The starting design was a 125-residue nanobody modelled against a small-conductance mechanosensitive channel from Paracoccaceae, possibly a single domain of it. Nothing was measured at the bench: both the structures and the verdict on each mutation came from computation.

Target sequence: MPNSEIWNQVITNYSVYDTRRAEWTFGVGYGSNLAEAERVIRDTILSDERSKTEPEPFIQVNNLGESSVDFLVRVWVSSADHFQYQADMKRKVKEALDANGIEIPFPARTLYQVGPE

Starting nanobody: QVQLQESGGGLVQAGGSLRLSCAASGRTSSISAMGWFRKAPGKEREFVAAILSRGGDTYYADSVKGRFAFSRDNAKNTVYLQMNSLKPEDTAVYYCVAVDYYIYNLENEKLYQYWGQGTQVTVSS

Folding the sequences together gives this model.
């Protein structure tokens, strides 16, 4: 029979350390004040204690899409926090942009219209 | 998933002082701002003060500026509202509030996610 203490020691010794990079793209409307949008994103990130500041968060417009100006955002966090942080921050940034009056347009997508409807 | 616990309310004579405390628990690492609102009988709820987690900047309603001081103990996830030179018009239920995303308009009560139960402050003449 496998010894449960041995399995527990193996699990305890398994090390996923260090940091992982969280990354998102946040789109804002073309009529938006981009400096204010960047500030809202940055301040939301930096207020979360999980956000590492070394390396510094990367926040820049990196794409002009069909309906949005897209910010590429990269933040380092502990590997243990990465999954929850990625999800949490997507919500928090979306809510922060909304609360500060910054438009978040729908993603562009192909519409299929079948028949005369 | 943040809980807020107020304490320090009570009865005080006009000109006196009280110190309110608000302890945050739960997912406190994500708090962006904390603040205080108050509700007096027959009045709308009003902003009192706020503190930003980043930088620790504080903001006050004009009616309390210079008399109230807001501070934070980061190690304990606790904020304090020192209330000096109290007036009967400061009588209200004081609510601790928090939000986990950045808000530009700190005075807008609708933007805060978490609310404490309130603590009564009564200033007698």
């Amino acid at each position: 029979m496998p010894n449960s203490e041995i399995w527990n020691q193996v699990i305890t010794n398994y090390s996923v350390y260090d940091t992982r990079r969280a990354e998102w793209t946040f789109g804002v409307g073309y009529g938006s004040n981009l400096a204010e949008a960047e500030r809202v994103i940055r301040d939301t990130i930096l207020s979360d204690e999980r956000s590492k500041t070394e390396p510094e968060p990367f926040i820049q417009v990196n794409n002009l899409g069909e309906s949005s100006v897209d910010f590429l955002v990269r933040v380092w966090v502990s590997s243990a926090d990465h999954f929850q942080y990625q999800a949490d921050m997507k919500r928090k940034v979306k809510e922060a942009l909304d609360a500060n009056g910054i438009e978040i347009p729908f993603p562009a997508r192909t519409l299929y219209q079948v028949g005369p409807e | 998933q943040v809980q807020l616990q107020e304490s320090g309310g009570g009865l005080v004579q006009a000109g006196g002082s009280l110190r309110l405390s608000c302890a945050a628990s739960g997912r406190t690492s994500s708090i962006s701002a904390m603040g205080w609102f108050r509700k007096a009988p027959g009045k709308e709820r009003e902003f009192v003060a706020a503190i930003l987690s980043r930088g620790g900047d504080t903001y006050y309603a004009d009616s309390v500026k210079g008399r109230f001081a807001f501070s934070r103990d980061n190690a304990k996830n606790t904020v304090y509202l020192q209330m000096n030179s109290l007036k009967p018009e400061d009588t209200a239920v004081y609510y601790c509030v928090a939000v986990d995303y950045y808000i530009y308009n700190l005075e807008n009560e609708k933007l805060y996610q978490y609310w404490g139960q309130g603590t009564q402050v009564t200033v007698s003449s």

Numbering is sequential along each chain, with no antibody scheme applied. The nanobody sat across two helical stretches of the target and the loop from Asp48 to Ser51. In CDR1, Arg27 formed a salt bridge with target Asp88, while Ser29 paired backbones with target Glu49. In CDR2, Arg54 bridged to target Asp43. CDR3 covered the helices, with Asp100 bridging to target Arg91 and Tyr101 and Tyr102 supplying much of the packing.

## Round 1: positions 29 and 32

Ser29Arg + Ser32Gln gave the running best a large advantage in predicted binding. Ser29 had lain against target Glu49, and Ser32 had grazed target Ser47. Arginine might seem a natural partner for Glu49, but the target's Arg50 lies next door. The variant had no reliable pose to show which mutation hurt.

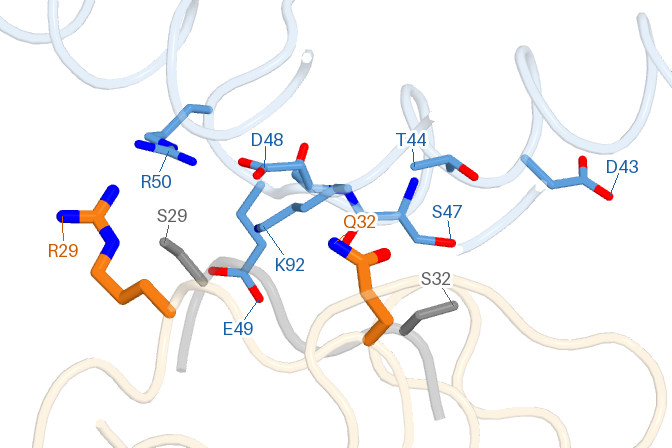
Ser29Arg + Ser32Gln near target Ser47, Glu49 and Arg50, with old side chains gray, new ones orange and target residues blue. Here and below, any dashes link polar atoms that lie close in one sampled model; the text goes by what most predictions agree on, which may be fewer bonds.

## Round 2: positions 30, 100 and 111

Ser30Val + Asp100Tyr + Leu111Ala sent predicted binding sharply down and left the pose uncertain. Ser30 and Asp100 had both hydrogen-bonded to target Lys92, and Leu111 had covered target Ala99. Tyrosine cannot replace Asp100's salt bridge to Arg91, one plausible cost among several.

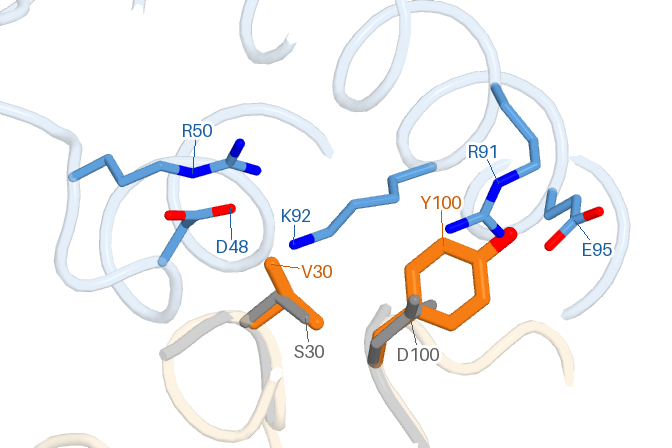
Asp100Tyr and Ser30Val laid onto the earlier pose, near target Arg91, Lys92 and Glu95.

## Round 3: positions 29, 100 and 111

With Ser29Asp + Asp100Asn + Leu111Phe, predicted binding came out far weaker. No dependable pose emerged. Asparagine kept Asp100's shape but removed the charge facing target Arg91, while Asp29 put an acid beside target Glu49 and Phe111 added bulk by Ala99. Any of these could have contributed.

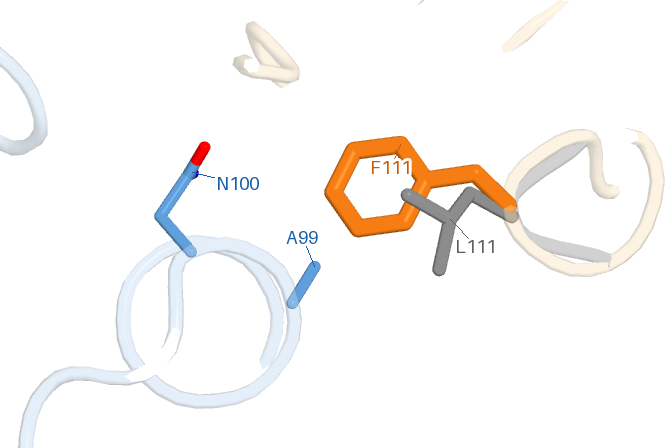
Leu111Phe laid onto the earlier pose, beside target Ala99 and Asn100.

## Round 4: position 102

Tyr102Leu lost to the running best on predicted binding. The tyrosine had rested on target Val40, Asp43 and Thr44, with backbone hydrogen bonds to Thr44 and Asn100. The leucine variant could not be placed with confidence; its shorter, branched side chain may fit this helix face poorly.

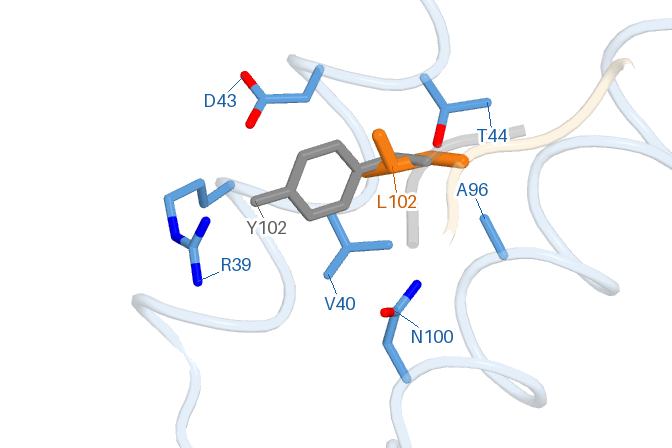
Tyr102Leu beside target Val40, Asp43, Thr44 and Asn100.

## Round 5: positions 52, 53 and 102

Leu52Asp + Ser53Trp + Tyr102Met left predicted binding essentially flat, and the running best stayed. Neither CDR2 position touched the target steadily, before or after. Met102 kept the packing on target Asp43 and Thr44 and the bond to Asn100, but gave up Val40 and the bond to Thr44. Binder Tyr104 gained a hydrogen bond to Asp43, perhaps compensating.

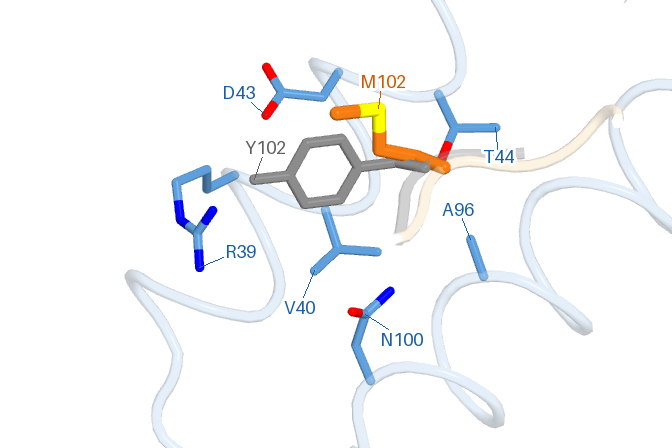
Tyr102Met beside target Val40, Asp43, Thr44 and Asn100.

## Round 6: positions 101, 102 and 104

With Tyr101Asp + Tyr102Ile + Tyr104His, binding was predicted to be much weaker, with no trustworthy pose. Three tyrosines went at once. Tyr101 had spread over target Lys92, Glu95, Ala96 and Ala99, and aspartate would offer little of that surface while bringing a like charge toward Glu95.

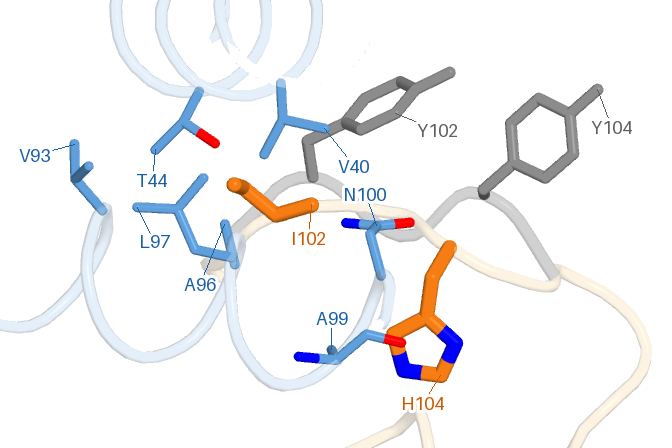
Tyr102Ile and Tyr104His laid onto the earlier pose, near target Val40, Thr44, Ala96 and Asn100.

## Round 7: positions 27, 102 and 104

Arg27Gly + Tyr102Arg + Tyr104Asp left the predicted advantage with the running best. The pose was unresolved. Glycine removed the salt bridge to target Asp88, and both tyrosines near target Asn100 became charged residues, which may suit that partly nonpolar surface less well.

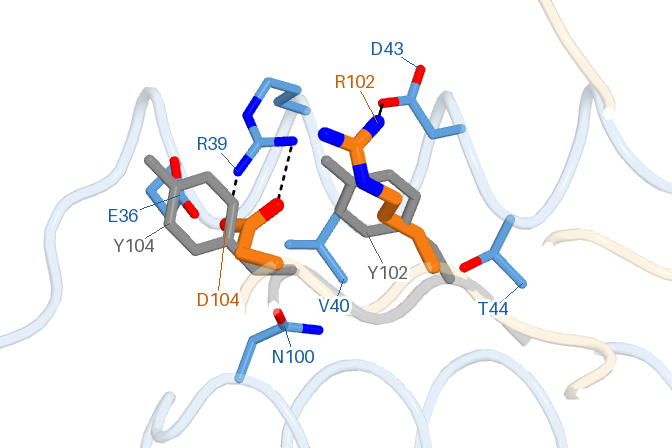
Tyr102Arg and Tyr104Asp near target Arg39, Val40, Asp43 and Asn100.

## Round 8: positions 32, 54 and 102

Ser32Arg + Arg54Ser + Tyr102Gln lowered predicted binding steeply and gave no settled pose. Arg54 had bridged to target Asp43 and leaned on Leu46, a reach that serine lacks. Added bulk by target Ser47 and a polar replacement for Tyr102 were also suspects.

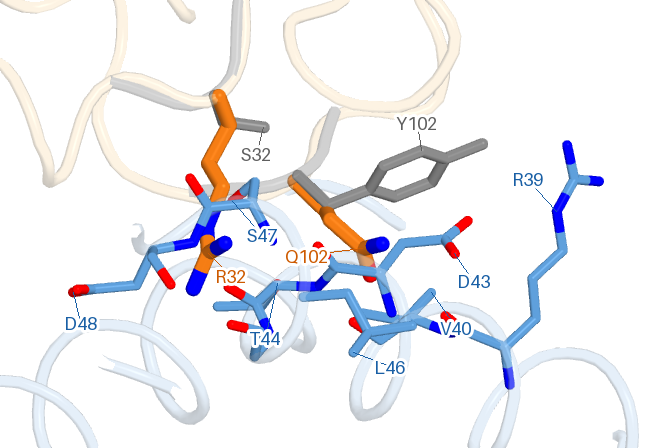
Tyr102Gln and Ser32Arg laid onto the earlier pose, near target Asp43, Thr44 and Ser47.

## Round 9: positions 30, 101 and 103

With Ser30Tyr + Tyr101Phe + Ile103Arg, modelled binding came out far weaker and the placement unreliable. Phe101 lost only a hydroxyl, whereas Tyr30 put a ring beside target Lys92 and Arg103 added charge where isoleucine had brushed target Ala99 and Asn100. The contacts could not apportion blame.

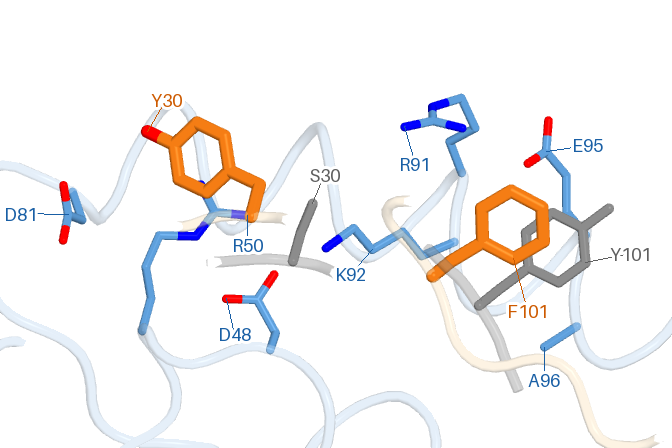
Tyr101Phe and Ser30Tyr near target Arg50, Lys92, Glu95 and Ala96.

## Round 10: positions 53 and 102

Ser53Trp + Tyr102Pro fell far behind the running best in predicted binding, without a credible pose. Trp53 had been tolerated in round 5, so suspicion fell on proline. It restricts the backbone and lacks an amide hydrogen, just where the binder's main chain had bonded to target Thr44 and Asn100.

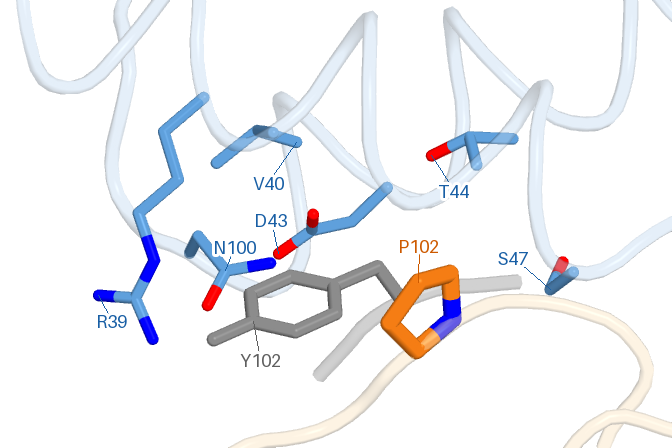
Tyr102Pro beside target Val40, Asp43, Thr44 and Asn100.

## Round 11: positions 32 and 101

Ser32Gln + Tyr101Arg brought predicted binding down heavily, and the pose was again uncertain. Arginine could in principle pair with target Glu95, but it replaced a packed ring close to the positive Arg91 and Lys92. Gln32, shared with round 1, may also have crowded target Ser47.

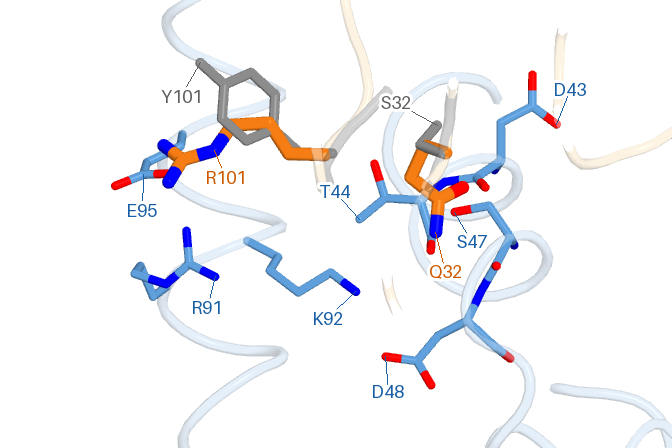
Tyr101Arg + Ser32Gln laid onto the earlier pose, near target Ser47, Arg91, Lys92 and Glu95.

## Round 12: positions 27, 32 and 102

With Arg27Leu + Ser32Phe + Tyr102Trp, expected binding was much weaker. Leucine forfeited the salt bridge to target Asp88, and larger rings arrived by target Ser47 and Thr44. Crowding was plausible, though there was no firm pose to confirm it.

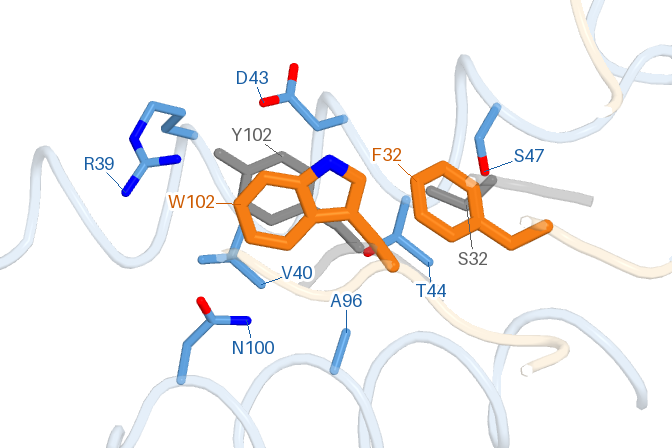
Tyr102Trp and Ser32Phe near target Val40, Asp43, Thr44 and Ser47.

## Round 13: positions 29, 53 and 102

Ser29Tyr + Ser53Arg + Tyr102Met took a large predicted advantage and became the running best. Tyr29 kept the backbone pairing with target Glu49 and extended its packing to Arg50. Where Ser53 had made no steady contact, Arg53 packed against Glu49, formed a salt bridge with it and hydrogen-bonded to the backbone of target Ser47.

Met102 sat as in round 5, with Tyr104 again bonding to target Asp43. Binder Arg27 also gained packing on target Gln84, and Ser30 a further bond to Lys92. Since Met102 had earlier been part of a tie, the firmer hold on the target's loop seemed the likelier source of the gain.

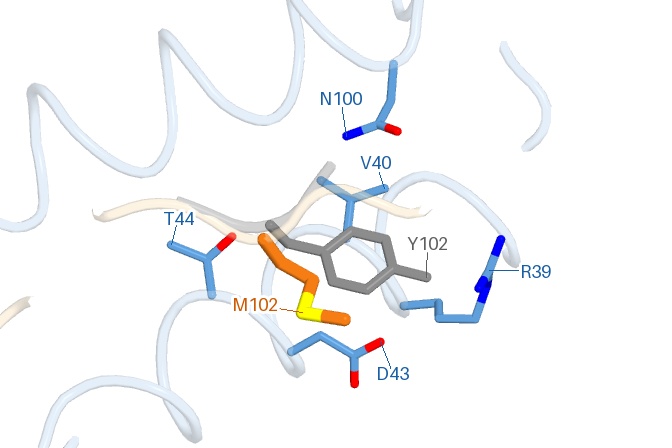
Tyr102Met beside target Val40, Asp43, Thr44 and Asn100.

## Round 14: position 33

Ala33Ile raised predicted binding and was carried forward. Neither side chain touched the target steadily, and Arg53 lost its bond to the Ser47 backbone, so the contacts did not explain the gain. Isoleucine may have braced the nanobody's own loops.

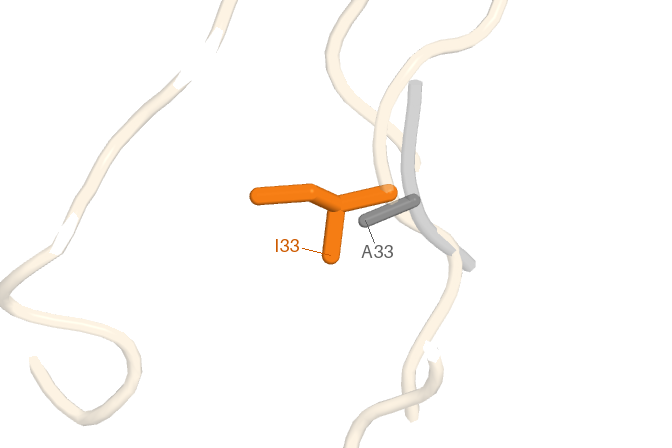
Ala33Ile, with no target residue close enough to draw.

## Round 15: positions 32 and 55

With Ser32Ala + Gly55Ala, predicted binding came out stronger, and both mutations were kept. Ser32 had by then been hydrogen-bonding to target Ser47, which alanine only grazed. Position 55 stayed clear of the target, but neighbouring Arg54 traded its packing on Leu46 for packing on Ser47 and bonds to the backbones of Leu46 and Asp48. That rearrangement may have outweighed the lost bond, though neither mutation was tested alone.

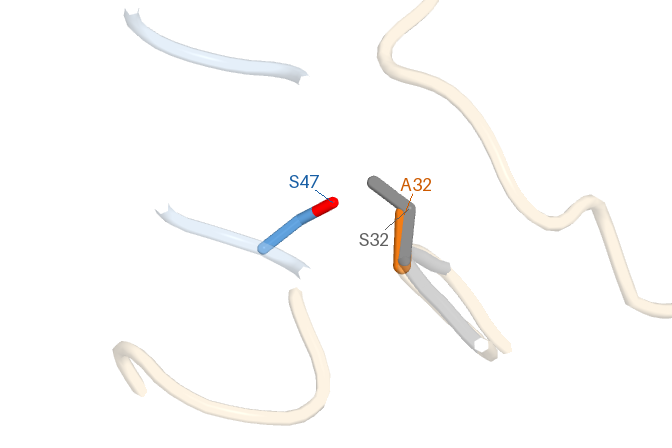
Ser32Ala beside target Ser47.

## Round 16: positions 55 and 57

Ala55Lys + Asp57Ser tied with the running best on predicted binding and was not kept. Neither position made steady target contact in either design, so the extra positive charge apparently found no partner.

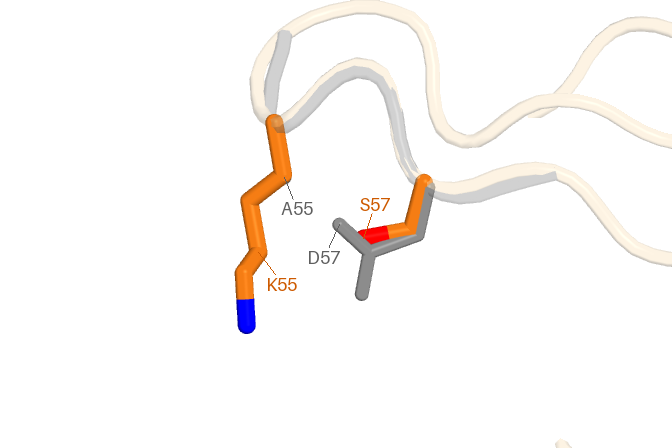
Ala55Lys + Asp57Ser, with no target residue close enough to draw.

## What this target wants

The best design overall came from round 15 and carried Ser29Tyr + Ser32Ala + Ala33Ile + Ser53Arg + Gly55Ala + Tyr102Met. Its interface was modelled with confidence, and its predicted binding was far stronger than the start's.

Final nanobody: QVQLQESGGGLVQAGGSLRLSCAASGRTYSIAIMGWFRKAPGKEREFVAAILRRAGDTYYADSVKGRFAFSRDNAKNTVYLQMNSLKPEDTAVYYCVAVDYMIYNLENEKLYQYWGQGTQVTVSS

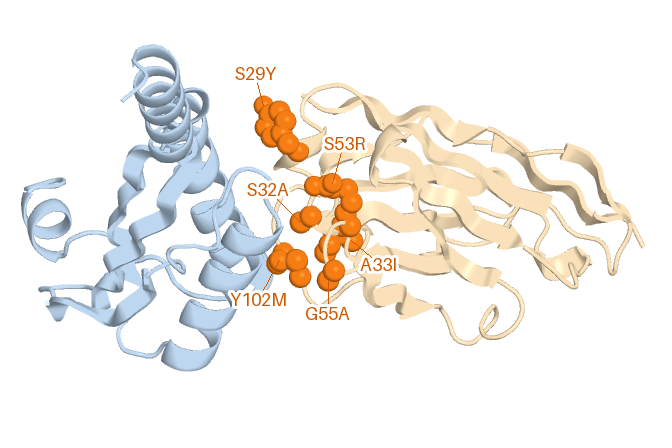
The final complex, with the target pale blue, the binder pale orange and side chains that differ from the start as orange spheres.

The predictions favored a binder that gripped the target's loop while keeping its hold on the helices. At the loop, that meant Tyr29 over target Glu49 and Arg50, Arg53 paired with Glu49, and Arg54 bonding to the target backbone. Behind these contacts, they favored isoleucine at 33.

On the helices, the favored design retained Arg27 for target Asp88, Asp100 for Arg91 and a small polar Ser30 for Lys92. Tyr101 and Leu111 covered the surface around target Ala99, and Tyr104 bonded to target Asp43 and Asn100. Position 102 accommodated tyrosine or flexible methionine against target Asp43 and Thr44, but leucine was disfavored.

The predictions argued against bulk at 32, proline at 102, charged replacements for the CDR3 tyrosines and loss of the salt bridges at 27 and 100. Those cautions came from combined mutations, so each is less certain than the single-mutation results at 33 and 102.